# Nanobody recognition of a phage head-tail connector protein

A binder at this site on the phage gp6-like head-tail connector protein of Alistipes indistinctus faced a mixed chemical problem. Apolar helical surface lay among acidic side chains, between a polar loop and the N-terminal strand, so covering the one risked burying charges without partners. Every structure and outcome described here was computed, not measured.

Target sequence: MVTVARIETGDSKITIDEVKSYIHLIGNERDDELQVMLDAAIAAVEDYCNISLRPTTWKLSQDLATDNQKLFYPPVIEVVSINDYDGLQLQYKVLQDIVYIDTASSFICTYKTGEAEDANRYKAAVLAYTGLLFDGNDDNNSFNIVMSRYLPYRML

Starting nanobody: QVKLEESGGGLVQAGRSLRLSCAASEHFFLFKEMGWFRQAPGKERESVAVIRYFNGSTSYADSVKGRFTISRDNAKKTLYLQMNSLKPEDTAVYYCAALGWQQLGFDSWGQGTQVTVSS

Here is the predicted structure of the unmutated complex.
């Protein structure tokens, strides 16, 4: 089984001030609420497109003994460590977003991703979805409609 | 940390109905999927029903199709499982679970609620 978890996230270039401008919101009294919605929208778009829109540190756990693993949410900018479940440091090589382990093993990989190329096209989707969440219009198909309108060519 | 709290379990006669509820401490837009799982004594935990945030689509285990219905109320932060035509083999601890964005496996779990179906 492969799991991935976000350990640490840097600041996004998409700000609540930009969201406020997009939705025509004046004042700061709902900033905390809006920030939660923006963070959720960023995470949702990152997952939908399999990309990172902010500096992020990830922990990937692979339970099956294997000699290669695709890392999620590219671009991968650094593999910090790969250890087996006993804590032994493994020998590996990295090519783009794939790690190759010299001897097949189960392992834990800590790695970092940066901001995706052409991040501005994802910004419109993030802003639109954050506004939709803020208005309370999160029905059964709202995310799909926004993504289809703003991201017709999701990255595979 | 997201808290999930199940309710509505109990002892019920075969052929009757129960409705389980799961109250979440956070908005459902934090999760790409939510679901109900169950574990009978001496058995592995199994998926019962899943609802996807993206488009509201649902999936059910074959053993419960046509009898169980998953639904959600986003405003109340509550997930439901309507269980009709209950059978003794439905006896288990039922768990509410949520799958966050950027996760590959369900990462938030409730404490569980017991459902016991007598013949």

Residues are numbered sequentially along each chain, not by an antibody scheme. Each variant was made from, and compared with, the best design so far, called the template. All changes were in the nanobody.

## The helical face and its flanks

Leu30Ile/Lys32Arg ranked far worse than the starting design. In CDR1, Leu30 had only grazed target Ala40, while Lys32 formed a salt bridge with target Asp47. Arginine kept the charge in a bulkier group, and isoleucine branched closer to the backbone, but the variant could not be placed reliably and neither change could be singled out.

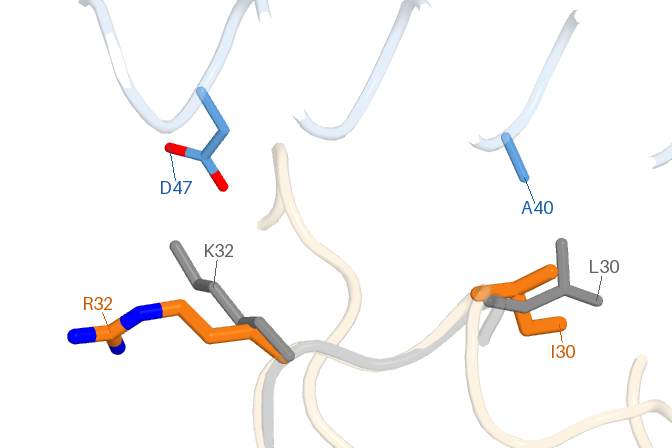
Leu30Ile/Lys32Arg overlaid on the earlier pose near target Ala40 and Asp47, with old side chains gray, new ones orange and target residues blue. These views use one predicted model apiece and draw its polar contacts as dashes; some don't hold up in repeat predictions, and the text doesn't count them.

Tyr53Arg/Leu104Gln ranked far better and became the template. In CDR2, Tyr53 had hydrogen-bonded to target Tyr129. Arg53 instead formed a salt bridge with target Asp138, lay against Asn140 and Phe143, and hydrogen-bonded through its backbone to Asn144. In CDR3, Gln104 kept leucine's contacts with target Thr3 and Val4 but lost Val2 and Phe72. The new charge pair was a plausible source of the gain, although the changes came together.

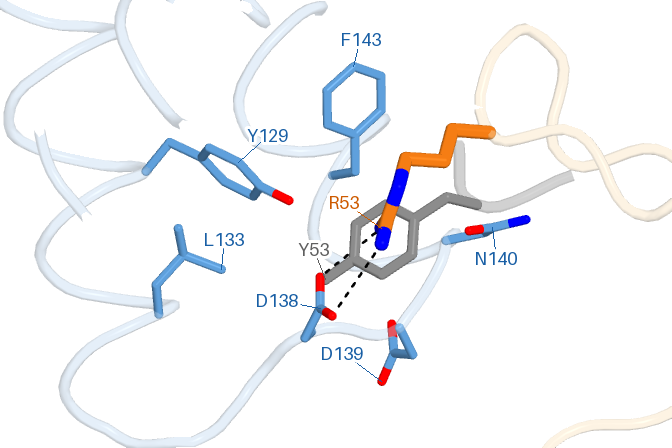
Tyr53Arg beside target Tyr129, Asp138, Asn140 and Phe143.

Arg52Gln was strongly disfavored by the calculation. Either residue at this CDR2 position made a backbone hydrogen bond to target Asn140, and the only contact lost was a distant one, between nanobody Gln102 and target Tyr73. The contacts did not explain so large a drop.

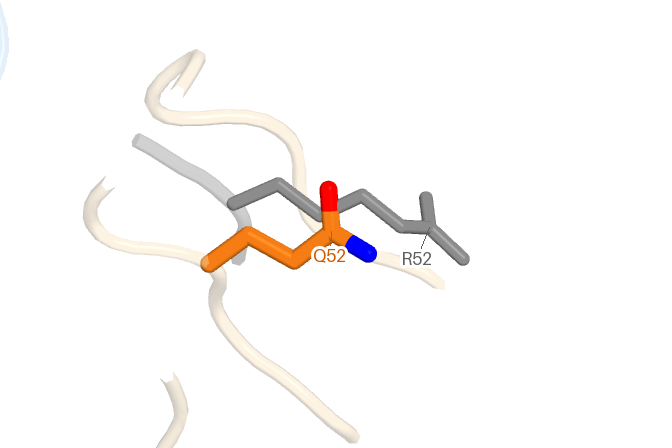
Arg52Gln, with no target residue near enough to be drawn.

## The aromatic contacts and the Asp138 loop

Phe28Trp/Phe29Leu/Phe54Leu/Gln102Arg underperformed badly in silico, leaving no dependable model of the complex. In CDR1, Phe28 had only brushed target Asp138, but Phe29 had covered Val36, Met37, Ala40 and Leu133. Phe54 of CDR2 had rested on target Asp47, Tyr48, Phe143 and Arg154, and Gln102 of CDR3 had hydrogen-bonded to target Arg6, Glu46 and Asp47. Leucine offered less surface than either ring, and arginine brought a like charge toward Arg6. Any of these could have mattered.

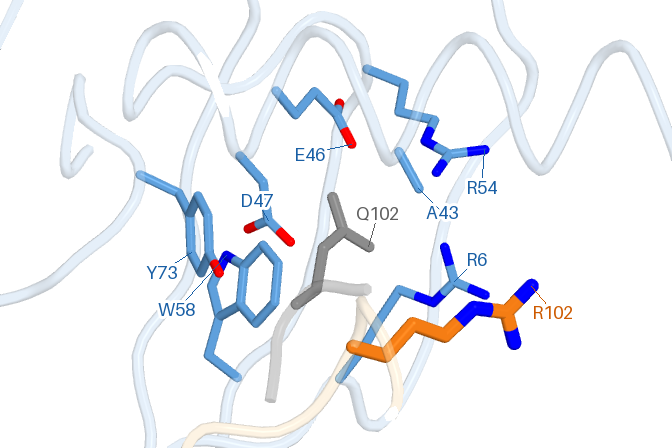
Gln102Arg overlaid on the earlier pose, near target Arg6, Glu46, Asp47, Trp58 and Tyr73.

Phe29His/Phe54Tyr also ranked far worse, and its placement was uncertain. Both positions stayed aromatic, but histidine brought polar nitrogens to the target's apolar patch around Met37, and tyrosine added a hydroxyl near target Tyr48 and Phe143. Burying either group without a partner could have been costly.

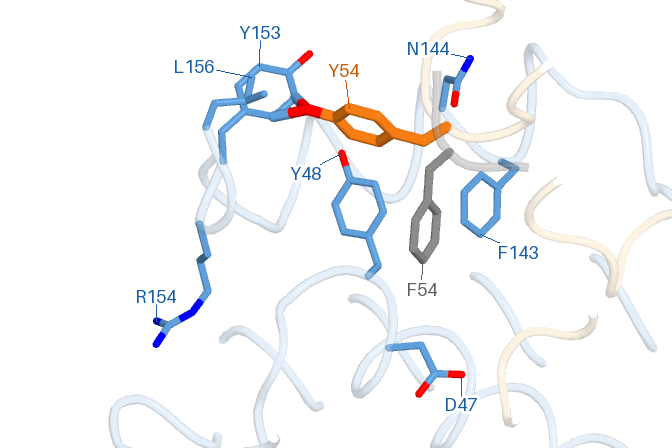
Phe54Tyr near target Asp47, Tyr48, Phe143 and Arg154.

Arg53Leu was predicted to be severely damaging. Leucine still touched target Asn140, but the salt bridge to Asp138 and the packing on Phe143 disappeared, and neighboring nanobody Phe54 lost target Asp47 and Arg154. This single change suggested that position 53 needed arginine's reach and charge, which a shorter hydrocarbon could not supply.

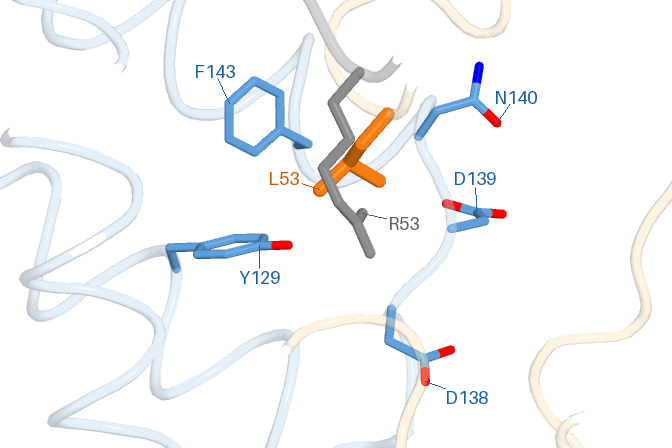
Arg53Leu facing target Asp138, Asn140 and Phe143.

With Phe29Arg, the ranking fell sharply and no credible binding mode emerged. A flexible, charged side chain had replaced the ring that covered target Val36, Met37, Ala40 and Leu133. That patch presumably could not repay the cost of stripping water from a guanidinium group.

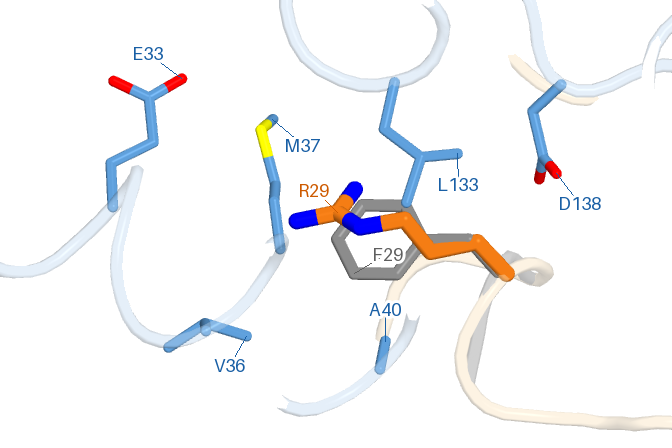
Phe29Arg overlaid on the earlier pose, by target Val36, Met37, Ala40 and Leu133.

## CDR3 along the helix and N-terminus

The calculation heavily disfavored Trp101Phe, for which it found no convincing complex. Trp101 had spread across target Ala43, Ala44, Asp47 and Phe143. Alanines leave a shallow surface on a helix for a broad ring to cover, and phenylalanine, though still aromatic, was probably too small to span this one.

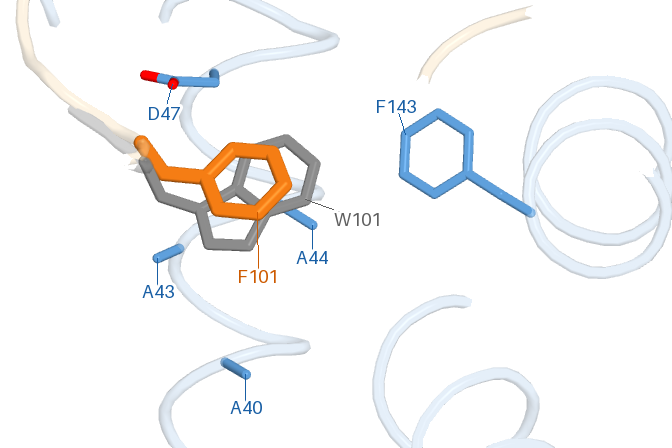
Trp101Phe near target Ala43, Ala44, Asp47 and Phe143.

Gly105Ile outperformed the template in silico and replaced it. Glycine had made no lasting contact, whereas isoleucine settled against target Met1 and Thr3, and adjacent nanobody Gln104 gained a hydrogen bond to the backbone of target Val4. The branched side chain likely helped by covering unused surface and steadying CDR3 beside the strand.

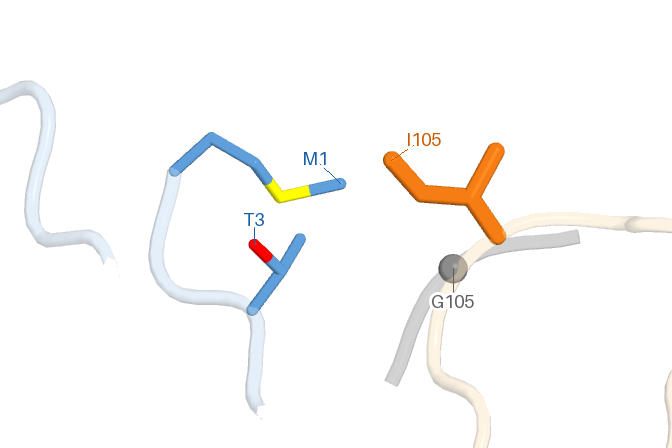
Gly105Ile against target Met1 and Thr3.

## The core and rim of the helical site

Phe28His/Phe29Glu/Lys32Arg/Gly56Leu ranked far below the new template and could not be positioned with confidence. Phe28 and Gly56 had been peripheral, the latter skimming target Asn140 and Asn144. The variant also put a carboxylate on the apolar patch around target Met37 and altered the partner of target Asp47. Glu29 was a reasonable suspect, given the Phe29Arg result, but was not tested alone.

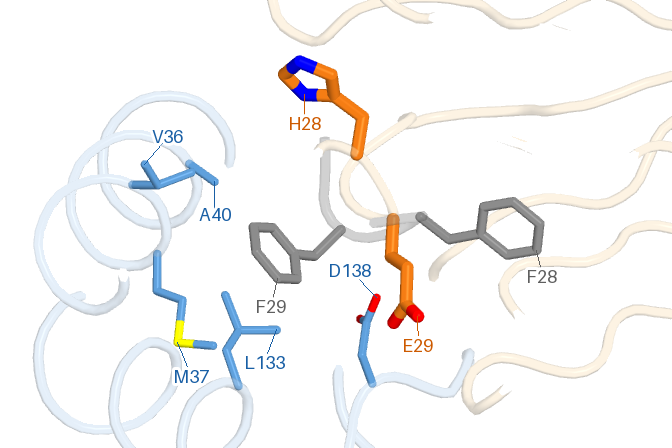
Phe28His and Phe29Glu overlaid on the earlier pose, near target Val36, Met37, Leu133 and Asp138.

Phe28Leu/Arg52Lys/Arg53Pro/Gln102Ala was predicted to be highly damaging as well, with no trustworthy orientation. Leu28 and Lys52 were comparatively conservative. Proline, however, removed the charge that paired with target Asp138 and constrained the CDR2 backbone, while alanine lacked the amide that had reached target Glu46 and the length to meet Trp58 and Tyr73. Their separate costs remained unknown.

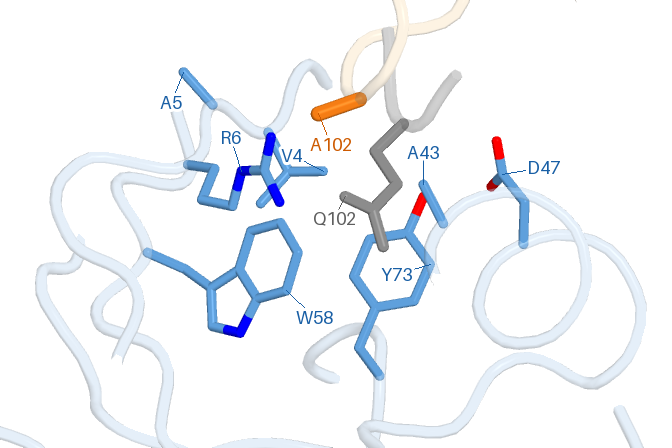
Gln102Ala overlaid on the earlier pose, near target Ala43, Asp47, Trp58 and Tyr73.

Leu30Asp underperformed by a wide margin and gave no well-defined complex. Leucine's faint contact with target Ala40 did little to explain this. A negative charge may have been unwelcome beside the apolar helical surface, or leucine may have supported the shape of CDR1.

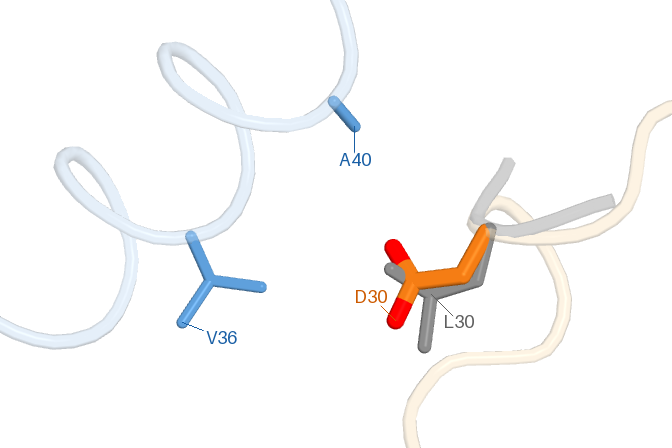
Leu30Asp overlaid on the earlier pose, beside target Val36 and Ala40.

## The N-terminal strand

Gln104Leu was predicted to be tolerated, ranking about level with the template, which kept glutamine. The restored leucine gave up the hydrogen bond to the target's Val4 backbone but regained packing on Val2 and Phe72. Polar and apolar contacts seemed interchangeable here, which pointed to Arg53 as the main source of the earlier Tyr53Arg/Leu104Gln gain.

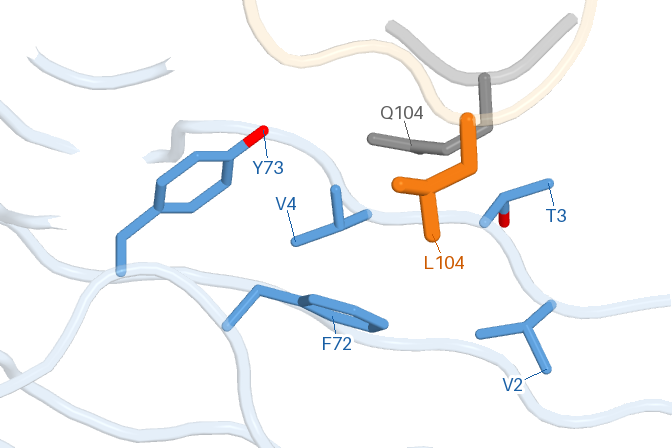
Gln104Leu along target Val2, Thr3, Val4 and Phe72.

## The surface around CDR2

Phe28Tyr/Phe54Gln ranked much worse, and its docking was unresolved. Tyrosine added only a hydroxyl at a marginal position, whereas glutamine removed the ring that had lain against target Tyr48 and Phe143. Losing that aromatic packing seemed the likelier cause, though Phe54 was never changed alone.

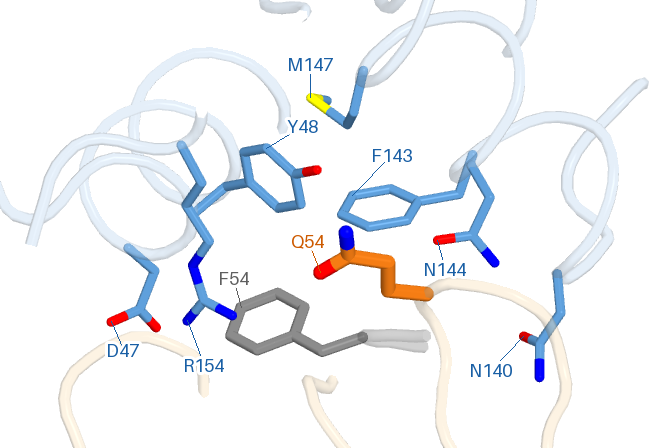
Phe54Gln overlaid on the earlier pose, near target Asp47, Tyr48, Phe143 and Arg154.

Arg53Tyr/Gly56Ser was markedly disfavored by the calculation. Tyr53 hydrogen-bonded to target Tyr129 and the backbone of Asp138, and Ser56 to target Asn140. Yet the salt bridge was gone, as was a hydrogen bond from nanobody Arg72 to the same Asp138 backbone. In keeping with Arg53Leu, neutral contacts appeared to be a poor substitute for the charge pair, although serine may have contributed to the loss.

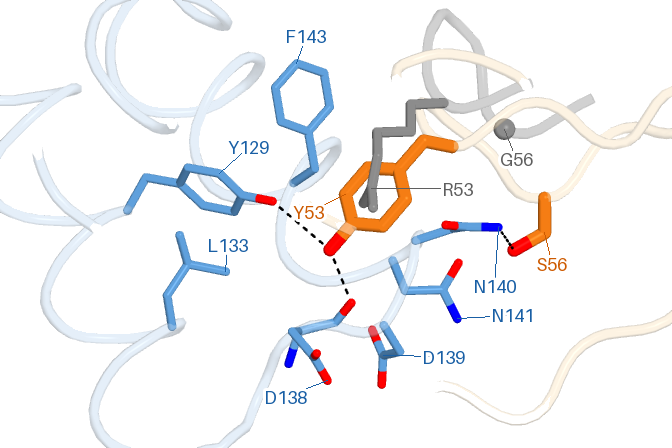
Arg53Tyr/Gly56Ser beside target Tyr129, Asp138, Asn140 and Phe143.

Met34Leu/Asn55Asp/Gly100His/Phe106Tyr ranked better and was carried forward. Positions 34, 100 and 106 made no persistent target contact before or after, and position 55 still only grazed target Asn144. Elsewhere, nanobody Ile51 came to rest on target Asn140 and framework Arg72 gained a salt bridge with target Asp138, while Arg52 and Arg53 lost backbone hydrogen bonds and Trp101 lost contact with target Asp47. The benefit was probably indirect, perhaps through loop shape, and could not be assigned to one change.

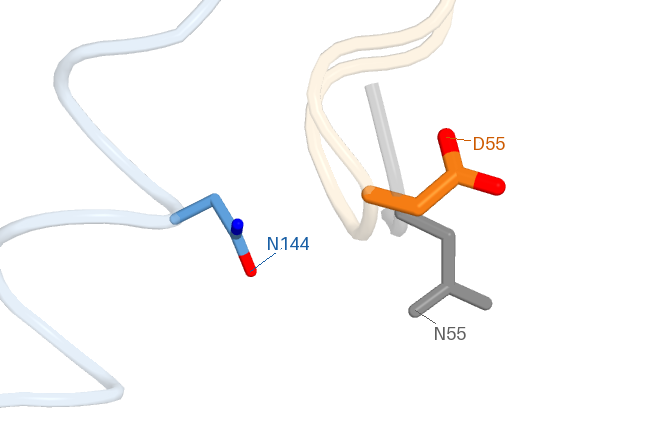
Asn55Asp beside target Asn144.

## What the site asks of a binder

That last variant was the best overall. It combined Tyr53Arg/Leu104Gln, Gly105Ile and Met34Leu/Asn55Asp/Gly100His/Phe106Tyr, ranked far better than the start, and had a confidently predicted interface.

Final nanobody: QVKLEESGGGLVQAGRSLRLSCAASEHFFLFKELGWFRQAPGKERESVAVIRRFDGSTSYADSVKGRFTISRDNAKKTLYLQMNSLKPEDTAVYYCAALHWQQQIYDSWGQGTQVTVSS

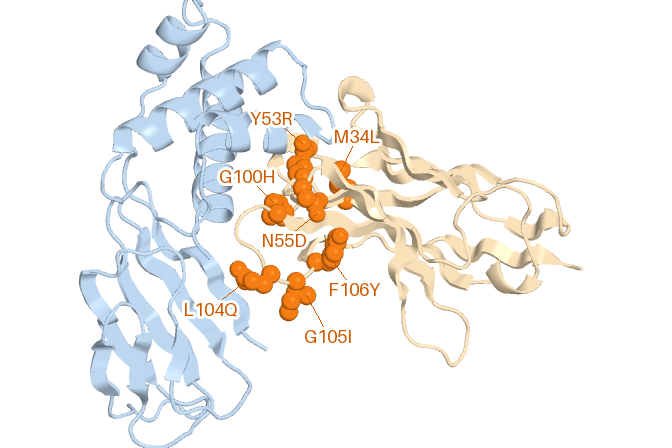
The final complex, with the target pale blue, the nanobody pale orange and side chains that differ from the start as orange spheres.

The predictions favored large apolar rings on the target's helical surface: nanobody Phe29 over Val36, Met37, Ala40 and Leu133, Trp101 over Ala43, Ala44 and Phe143, and, on less direct evidence, Phe54 against Tyr48 and Phe143. They favored positive charge opposite target Asp138, supplied by nanobody Arg53 and supported by framework Arg72. Nanobody Lys32 paired with target Asp47 and Gln102 hydrogen-bonded to target Arg6 and Glu46, though neither was tested alone. Along the target's N-terminus, isoleucine was preferred to glycine at nanobody position 105, while 104 accepted glutamine or leucine.

The calculations argued against charge at nanobody position 29, an acid at 30, a smaller ring at 101 and a neutral residue at 53. They also favored keeping Arg52 and Leu30, whose modest contacts understated the predicted cost of replacing them.